# Nanobody substitutions at the surface of a glucose-specific EIIA component

A leucine in a surface loop marked the site on the target, the PTS system glucose-specific EIIA component from an unclassified Rheinheimera. It belonged to a nonpolar patch bordered by polar and charged side chains. All structures here were computed, so every effect on binding is a prediction and not a measurement.

Target sequence: MPAPFGNLHLVHSLPAQHGISVASPLSGLILPLHQANEALVAAGLCGEGVLIQLQGNRLLAPFDGSCQRLDQAGQHIILRQHNGLRLDIHFPPQCLEHHGKGFDWQIPEQTTMNKGQCLLQFDLALFSNWLDAPYCMITLPQYNKFNRIWSRPCYHQALVDPLFLIEPKTAEPG

Starting nanobody sequence: QVQLQESGGGLVQAGGSLRLSCAASGNPDSFDIIGWYRQAPGKEREFVAAINLDGRTVYADSVKGRFTISRDNAKNTVYLQMNSLKPEDTAVYYCASGLERYWGQGTQVTVSS

This is the structural model for those sequences.
């Protein structure tokens, strides 16, 4: 099930320099996106990205920008950097079935955010009652504006580890 | 804040064609992916096809080669061209967005033998 573009590369070491670095908003183990249970996500309809098998309890702002919840439970979140970069985060869909139980939002449904700000505290132990190894899907819907996207399939600590290194296209700004 | 409106359903003879439309309005961030689903009487709702903003598509095996999904981003409208229709395609067809979070009211497709 190949993606048409394949411009996200999972590597053990990020290439030396030249790109936009996106800090991880969550802590956990990075896995390939095609392992998602959601067929449309695994097929790349949400863009290029990764899974993060959760090992922490907090969603932190990875950059200055804005945060928008697309549903009341907050299962689908859009983070936008001021430069226009969009990062989509999907919590497990079972969170919708449980009406947002286990979510303790620290911010309004639409707000500005500063890097490092806690956006959400969530109850991973509760999610683990519903799911084996709960994960989030983290995607870049704007993948076709980039030449290459790099990520590492290893443990990431929120804010400490770069989740994505993005190489923009040379002929087009932004 | 998201509204999805299906149209184009009706009665058609087997082997015929119909084109369904799904017009989307509201928060445009909720329309990146629009999919078609269907539910026949007494059956579970099933996936038919989906398309994203860039034109990537996915089809259920049962409709591959007969149905084509497309979109007009200027109109926020997604189309499902259904060719070579069979009686087993009879169902209420729904469009959905937001990975199945927002649903239209549905449009009836009836294929007579």
């Amino acid at each position: 099930m190949p993606a048409p573009f394949g411009n996200l590369h999972l590597v053990h070491s990020l290439p030396a320099q030249h790109g936009i670095s996106v800090a991880s908003p969550l802590s956990g183990l990075i896995l390939p996106l095609h392992q998602a249970n959601e067929a449309l996500v695994a097929a790349g309809l949400c863009g290029e990205g990764v899974l993060i098998q959760l090992q922490g309890n907090r969603l932190l702002a990875p950059f200055d920008g804005s945060c928008q919840r697309l549903d009341q439970a907050g299962q689908h979140i859009i983070l936008r950097q001021h430069n226009g970069l969009r990062l989509d985060i999907h919590f497990p869909p079972q969170c919708l079935e449980h009406h947002g139980k286990g979510f303790d939002w620290q911010i309004p449904e639409q707000t500005t955010m500063n890097k490092g700000q806690c956006l959400l505290q969530f109850d991973l132990a509760l999610f683990s009652n519903w799911l084996d190894a709960p994960y989030c899907m983290i995607t870049l819907p704007q993948y076709n504006k980039f030449n290459r996207i790099w990520s590492r399939p290893c443990y990431h600590q929120a804010l400490v580890d770069p989740l994505f290194l993005i190489e923009p296209k040379t002929a087009e700004p932004g | 804040q998201v509204q999805l409106q299906e149209s184009g359903g009706g009665l058609v003879q087997a082997g015929g064609s119909l084109r369904l439309s799904c017009a989307a309005s509201g928060n445009p961030d909720s329309f990146d992916i629009i999919g078609w689903y269907r539910q026949a009487p007494g059956k579970e709702r099933e996936f038919v096809a989906a398309i994203n903003l860039d034109g990537r598509t996915v089809y259920a095996d049962s409709v591959k080669g007969r149905f084509t999904i497309s979109r007009d981003n200027a109109k926020n409208t997604v189309y499902l061209q259904m060719n070579s229709l069979k009686p087993e395609d009879t169902a209420v067809y729904y469009c959905a967005s937001g990975l199945e979070r927002y649903w239209g009211q549905g449009t009836q497709v009836t294929v007579s033998s």

The binder's Ile33, Asn52 and Val58 surrounded that leucine, target Leu45, while its Phe47, Ala50 and Leu99 covered target Leu40. Each round modified the best design so far and was compared with it.

## CDR3 and CDR2 around the nonpolar patch

Round 1 put leucine in place of Arg101 in the binder's CDR3, and predicted binding was unchanged. Arginine had rested against target Asp71 and Leu96, whereas leucine lay against Asp71 and His76. The positive charge seemed dispensable, but the starting design was kept.

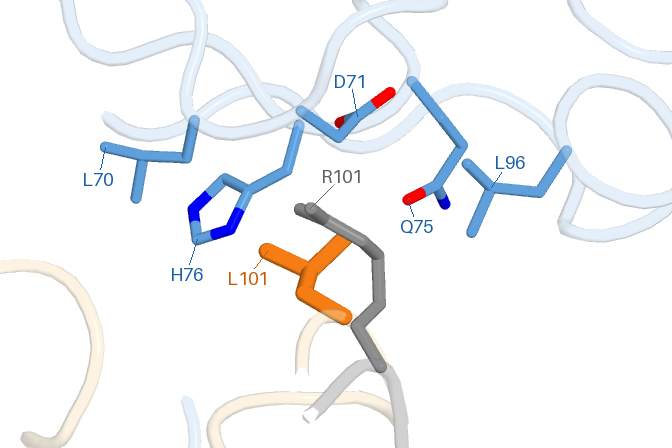
Leucine (orange) in place of binder Arg101 (gray), with target Asp71, His76 and Leu96 (blue). Each close-up shows one of several predicted models, with close polar atoms joined by dashes; a bond that most other predictions lack is treated as absent in the text.

In round 2, isoleucine in place of Val58 in CDR2 scored level with the starting design and was not retained. Both side chains touched target Leu45, and the extra carbon found no new partner.

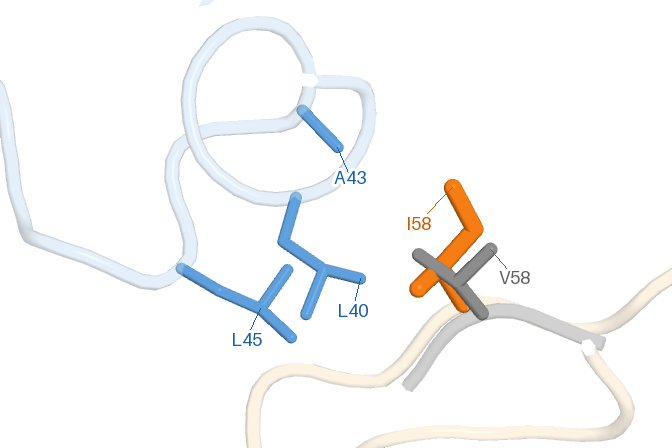
Isoleucine in place of binder Val58, with target Leu40, Ala43 and Leu45.

Round 3 combined isoleucine in place of Asn52 with tyrosine in place of Arg56, both in CDR2, and scored far below the starting design. Asn52 had hydrogen-bonded to the backbone of target Leu45. Arg56 had formed a salt bridge with target Glu48 and hydrogen bonds to Tyr143 and the Gly44 backbone. The variant could not be placed reliably, leaving its contacts unknown.

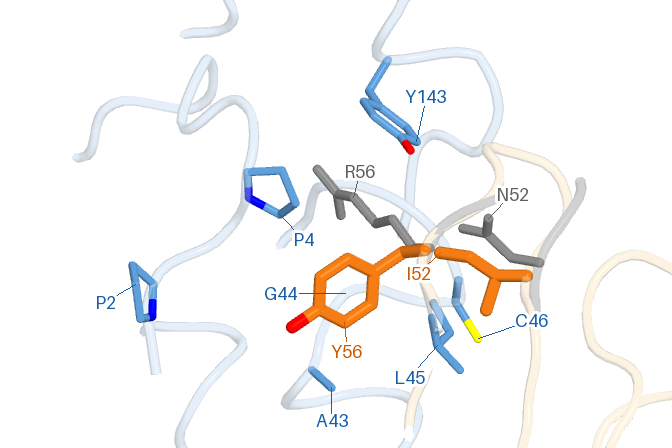
Isoleucine in place of binder Asn52 and tyrosine in place of Arg56, overlaid on the earlier pose, with target Gly44, Leu45 and Tyr143.

Round 4 tested valine in place of Asn52 alone, and predicted binding was greatly reduced. Again no dependable pose emerged. A valine side chain cannot hydrogen-bond to the backbone of target Leu45, which suggested that this position needed a polar group despite its nonpolar neighbour.

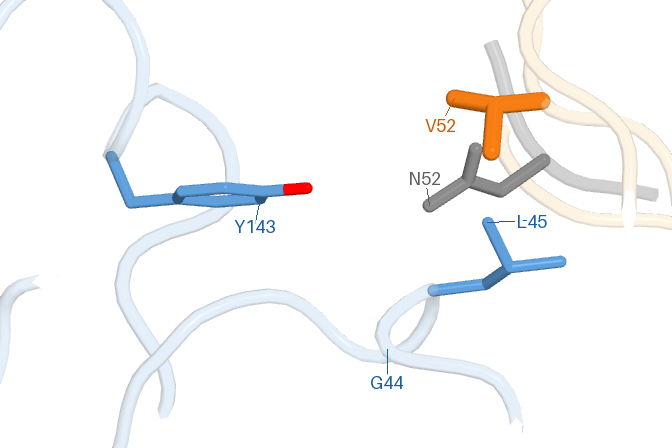
Valine in place of binder Asn52, with target Gly44, Leu45 and Tyr143.

## CDR1 and the edge of CDR2

With phenylalanine in place of Asp29 and leucine in place of Ile33, both in CDR1, round 5 scored far below the starting design. Phenylalanine still lay against target Leu70 and Ile78 but could not reproduce the salt bridges to Arg80 and Arg86. Residue 33 kept target Leu45 and exchanged Cys46 for Leu40. Losses elsewhere included the salt bridge from binder Arg56 to target Glu48. Leaving the target arginines without their acidic partner was a plausible cause, although neither substitution was tested alone.

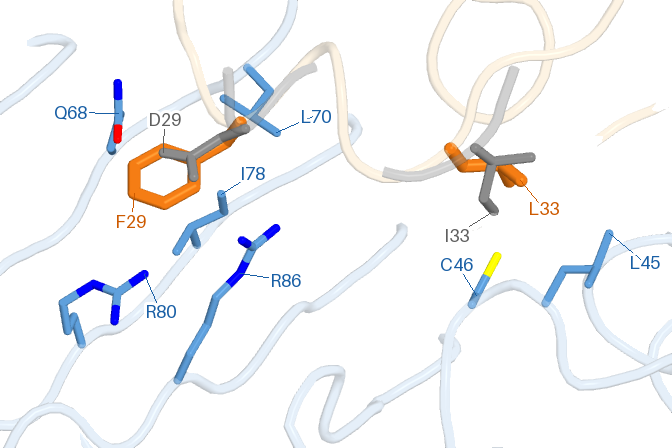
Phenylalanine in place of binder Asp29 and leucine in place of Ile33, with target Leu45, Cys46, Arg80 and Arg86.

Round 6 introduced lysine in place of Val58, and predicted binding was improved. Valine had sat against target Leu45, whereas lysine only grazed Leu40, Ala43 and Leu45, and binder Arg101 lost its contact with target Asp71. These contacts did not explain the gain. Lys58 was carried forward.

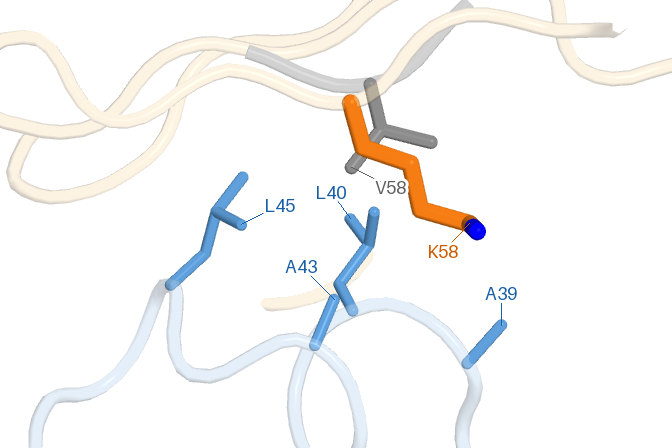
Lysine in place of binder Val58, with target Ala39, Leu40, Ala43 and Leu45.

In round 7, leucine in place of Phe31 in CDR1 scored above the best design so far and was retained alongside Lys58. Neither side chain touched the target consistently, and a hydrogen bond from binder Arg101 to target Gln75 disappeared, so the interface offered no clear reason.

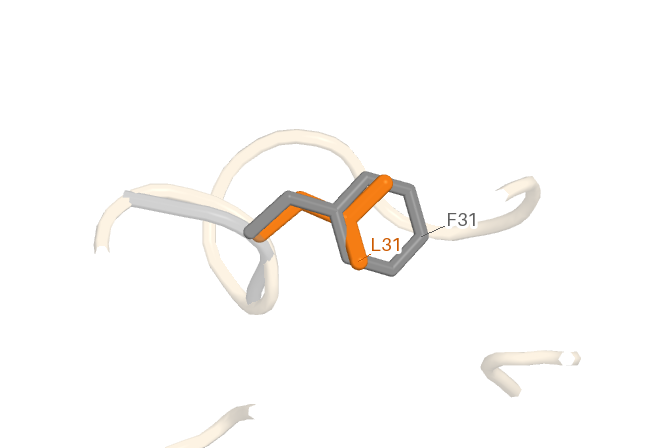
Leucine in place of binder Phe31, with no target residue near enough to be drawn.

## CDR2 and CDR3 at the target loops

Round 8 placed leucine at two positions, in place of Arg56 and of Arg101, and predicted binding was reduced. Leu56 touched target Gly44 and Leu45 but gave up the Glu48 salt bridge and the hydrogen bonds to Tyr143 and the Phe5 and Gly44 backbones. Binder Asn52 and Asp54 also lost contacts with Tyr143, while Leu101 settled against target Asp71 and Leu96. Because Leu101 had been neutral in round 1, the loss of Arg56 was the likelier cause.

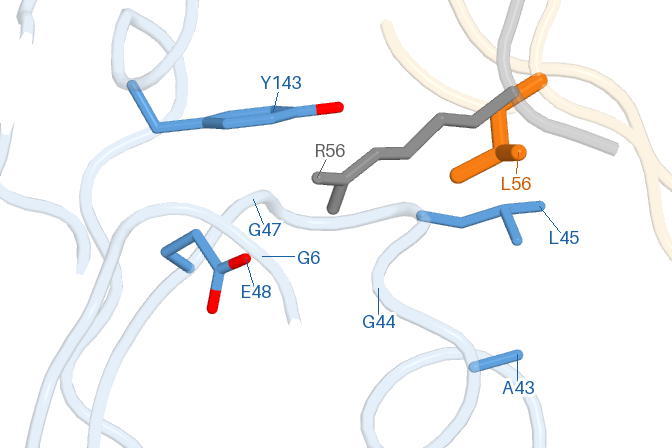
Leucine in place of binder Arg56, with target Gly44, Leu45, Glu48 and Tyr143.

Threonine in place of Asn52, in round 9, scored far below the best design so far. Asparagine had hydrogen-bonded to target Tyr143 and the Leu45 backbone, and the variant had no trustworthy pose. Polarity alone appeared insufficient, perhaps because the shorter, branched threonine lacked the reach and geometry of the amide.

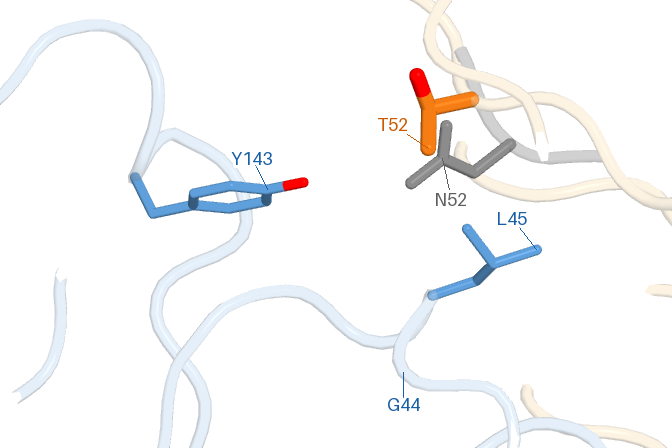
Threonine in place of binder Asn52, with target Gly44, Leu45 and Tyr143.

Round 10 paired phenylalanine in place of Asn52 with isoleucine in place of Leu99 in CDR3, and predicted binding was sharply reduced. The binder adopted a different pose, in which Phe52 touched target Phe5 and Leu45 without the former hydrogen bonds. Residue 99 left target Leu40, Val41 and Cys46 for Pro141. Earlier rounds suggested that losing Asn52 could have sufficed, so the effect of Ile99 remained unresolved.

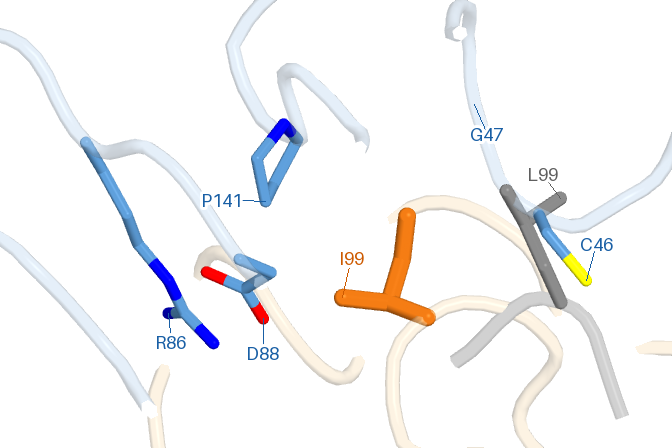
Isoleucine in place of binder Leu99, with the earlier binder overlaid on the new pose, beside target Cys46, Arg86 and Pro141.

## Charged and nonpolar contacts of CDR1 and CDR2

In round 11, glutamate in place of Asp29 and proline in place of Ile33 left predicted binding essentially unchanged, and neither was kept. Glutamate preserved the salt bridges to target Arg80 and Arg86, though not the contact with Ile78, and proline still met Leu45 and Cys46. Binder Asp32 lost its salt bridge to target Arg86 but also its proximity to the like-charged Asp88, effects that may have offset each other.

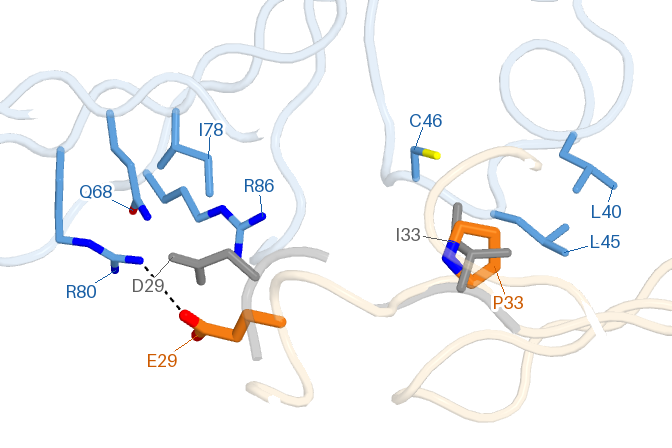
Glutamate in place of binder Asp29 and proline in place of Ile33, with target Leu45, Cys46, Arg80 and Arg86.

Round 12, with asparagine in place of Asp29 and lysine in place of Arg56, scored far below the best design so far. Asn29 traded salt bridges for hydrogen bonds to target Gln68, Arg80 and Arg86. Lys56 merely leaned on target Leu45, retaining none of arginine's polar contacts, and binder Asn52 lost its bond to target Tyr143. Both seemingly conservative substitutions removed charge pairing, and either could have been responsible.

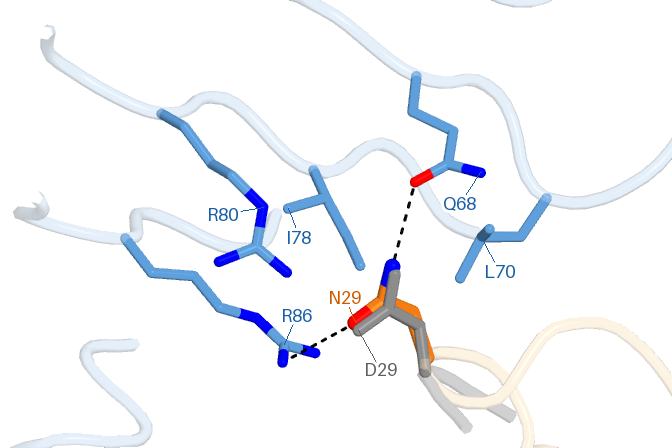
Asparagine in place of binder Asp29, with target Gln68, Arg80 and Arg86.

Round 13 brought tyrosine in place of Ile33 and serine in place of Asp54, and scored about level with the best design so far, which stood. Tyrosine added target Leu40 to the contacts with Leu45 and Cys46. Serine, in CDR2, touched target Tyr143 and Asn144 but lacked aspartate's hydrogen bond to Asn144. Either both positions were tolerant or a gain balanced a loss.

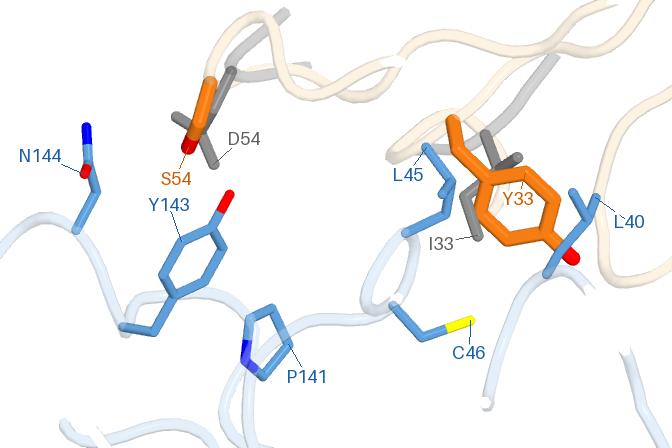
Tyrosine in place of binder Ile33 and serine in place of Asp54, with target Leu40, Leu45, Tyr143 and Asn144.

## CDR2 and the histidine-facing side of CDR3

In round 14, with leucine in place of Arg56 and tyrosine in place of Arg101, predicted binding was greatly reduced. Arg101 had only brushed target Gln72 and Leu96, whereas tyrosine lay against Gln75, His76 and Leu96 and hydrogen-bonded to His90. Leu56 touched only target Leu45, and binder Asn52 and Asp54 again lost contacts with target Tyr143. The added CDR3 contacts apparently could not replace the polar network around Arg56.

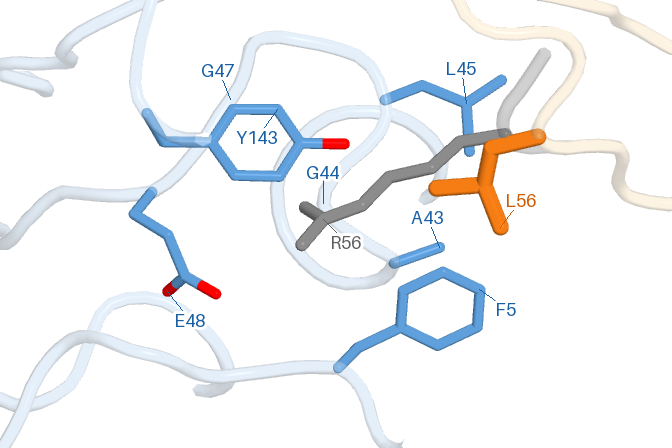
Leucine in place of binder Arg56, with target Phe5, Leu45, Glu48 and Tyr143.

Round 15 combined leucine in place of Lys58 with aspartate in place of Gly98 and scored above the best design so far, so both were kept. Lysine had rested on target Leu40, while leucine covered the helical residues Ala39, Leu40 and Ala43. Asp98 in CDR3 met target His76 and hydrogen-bonded to it, where glycine had made no lasting contact. Binder Leu99 also gained contact with target His90. Broader nonpolar packing, the new hydrogen bond or both may have contributed.

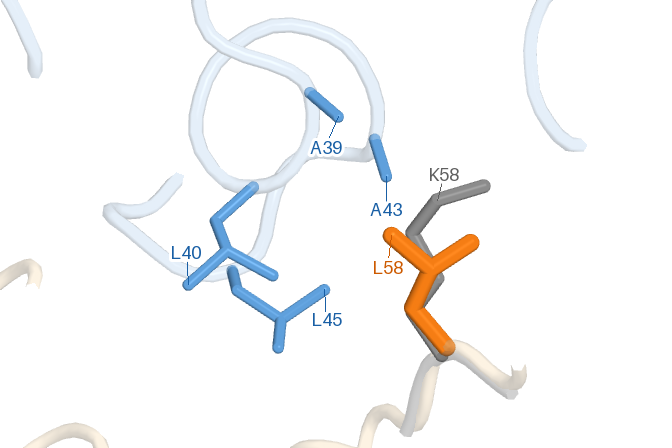
Leucine in place of binder Lys58, with target Ala39, Leu40, Ala43 and Leu45.

## The whole interface

The best design overall carried leucine in place of Phe31, leucine in place of Val58 and aspartate in place of Gly98. It scored far above the starting design, and its interface was predicted with confidence.

Final nanobody sequence: QVQLQESGGGLVQAGGSLRLSCAASGNPDSLDIIGWYRQAPGKEREFVAAINLDGRTLYADSVKGRFTISRDNAKNTVYLQMNSLKPEDTAVYYCASDLERYWGQGTQVTVSS

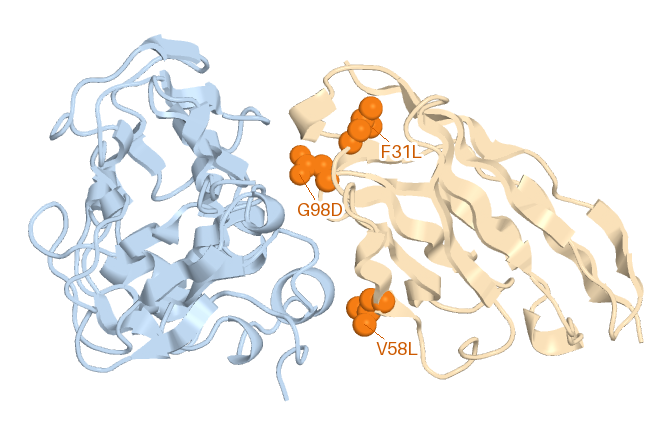
The final complex, with the target in pale blue, the binder in pale orange and side chains that differ from the start as orange spheres.

The predictions favored a binder that covered the target's nonpolar patch while satisfying the polar groups around it. In CDR2, this meant asparagine at 52 for the target's Leu45 backbone and Tyr143, and arginine at 56 for its Gly44 backbone, Glu48 and Tyr143. An acidic side chain at binder position 29 suited target Arg80 and Arg86. Binder Ile33, Phe47, Ala50, Leu58 and Leu99 supplied nonpolar cover around target Leu40, Leu45 and Cys46. Leu58 was favored jointly with Asp98, which faced target His76, and Leu31 helped without steady contact.

Binder positions 33, 54 and 101 accepted some variation. The predictions argued against replacing Asn52, even with polar threonine, and against every tested combination that removed Arg56 or the negative charge at position 29.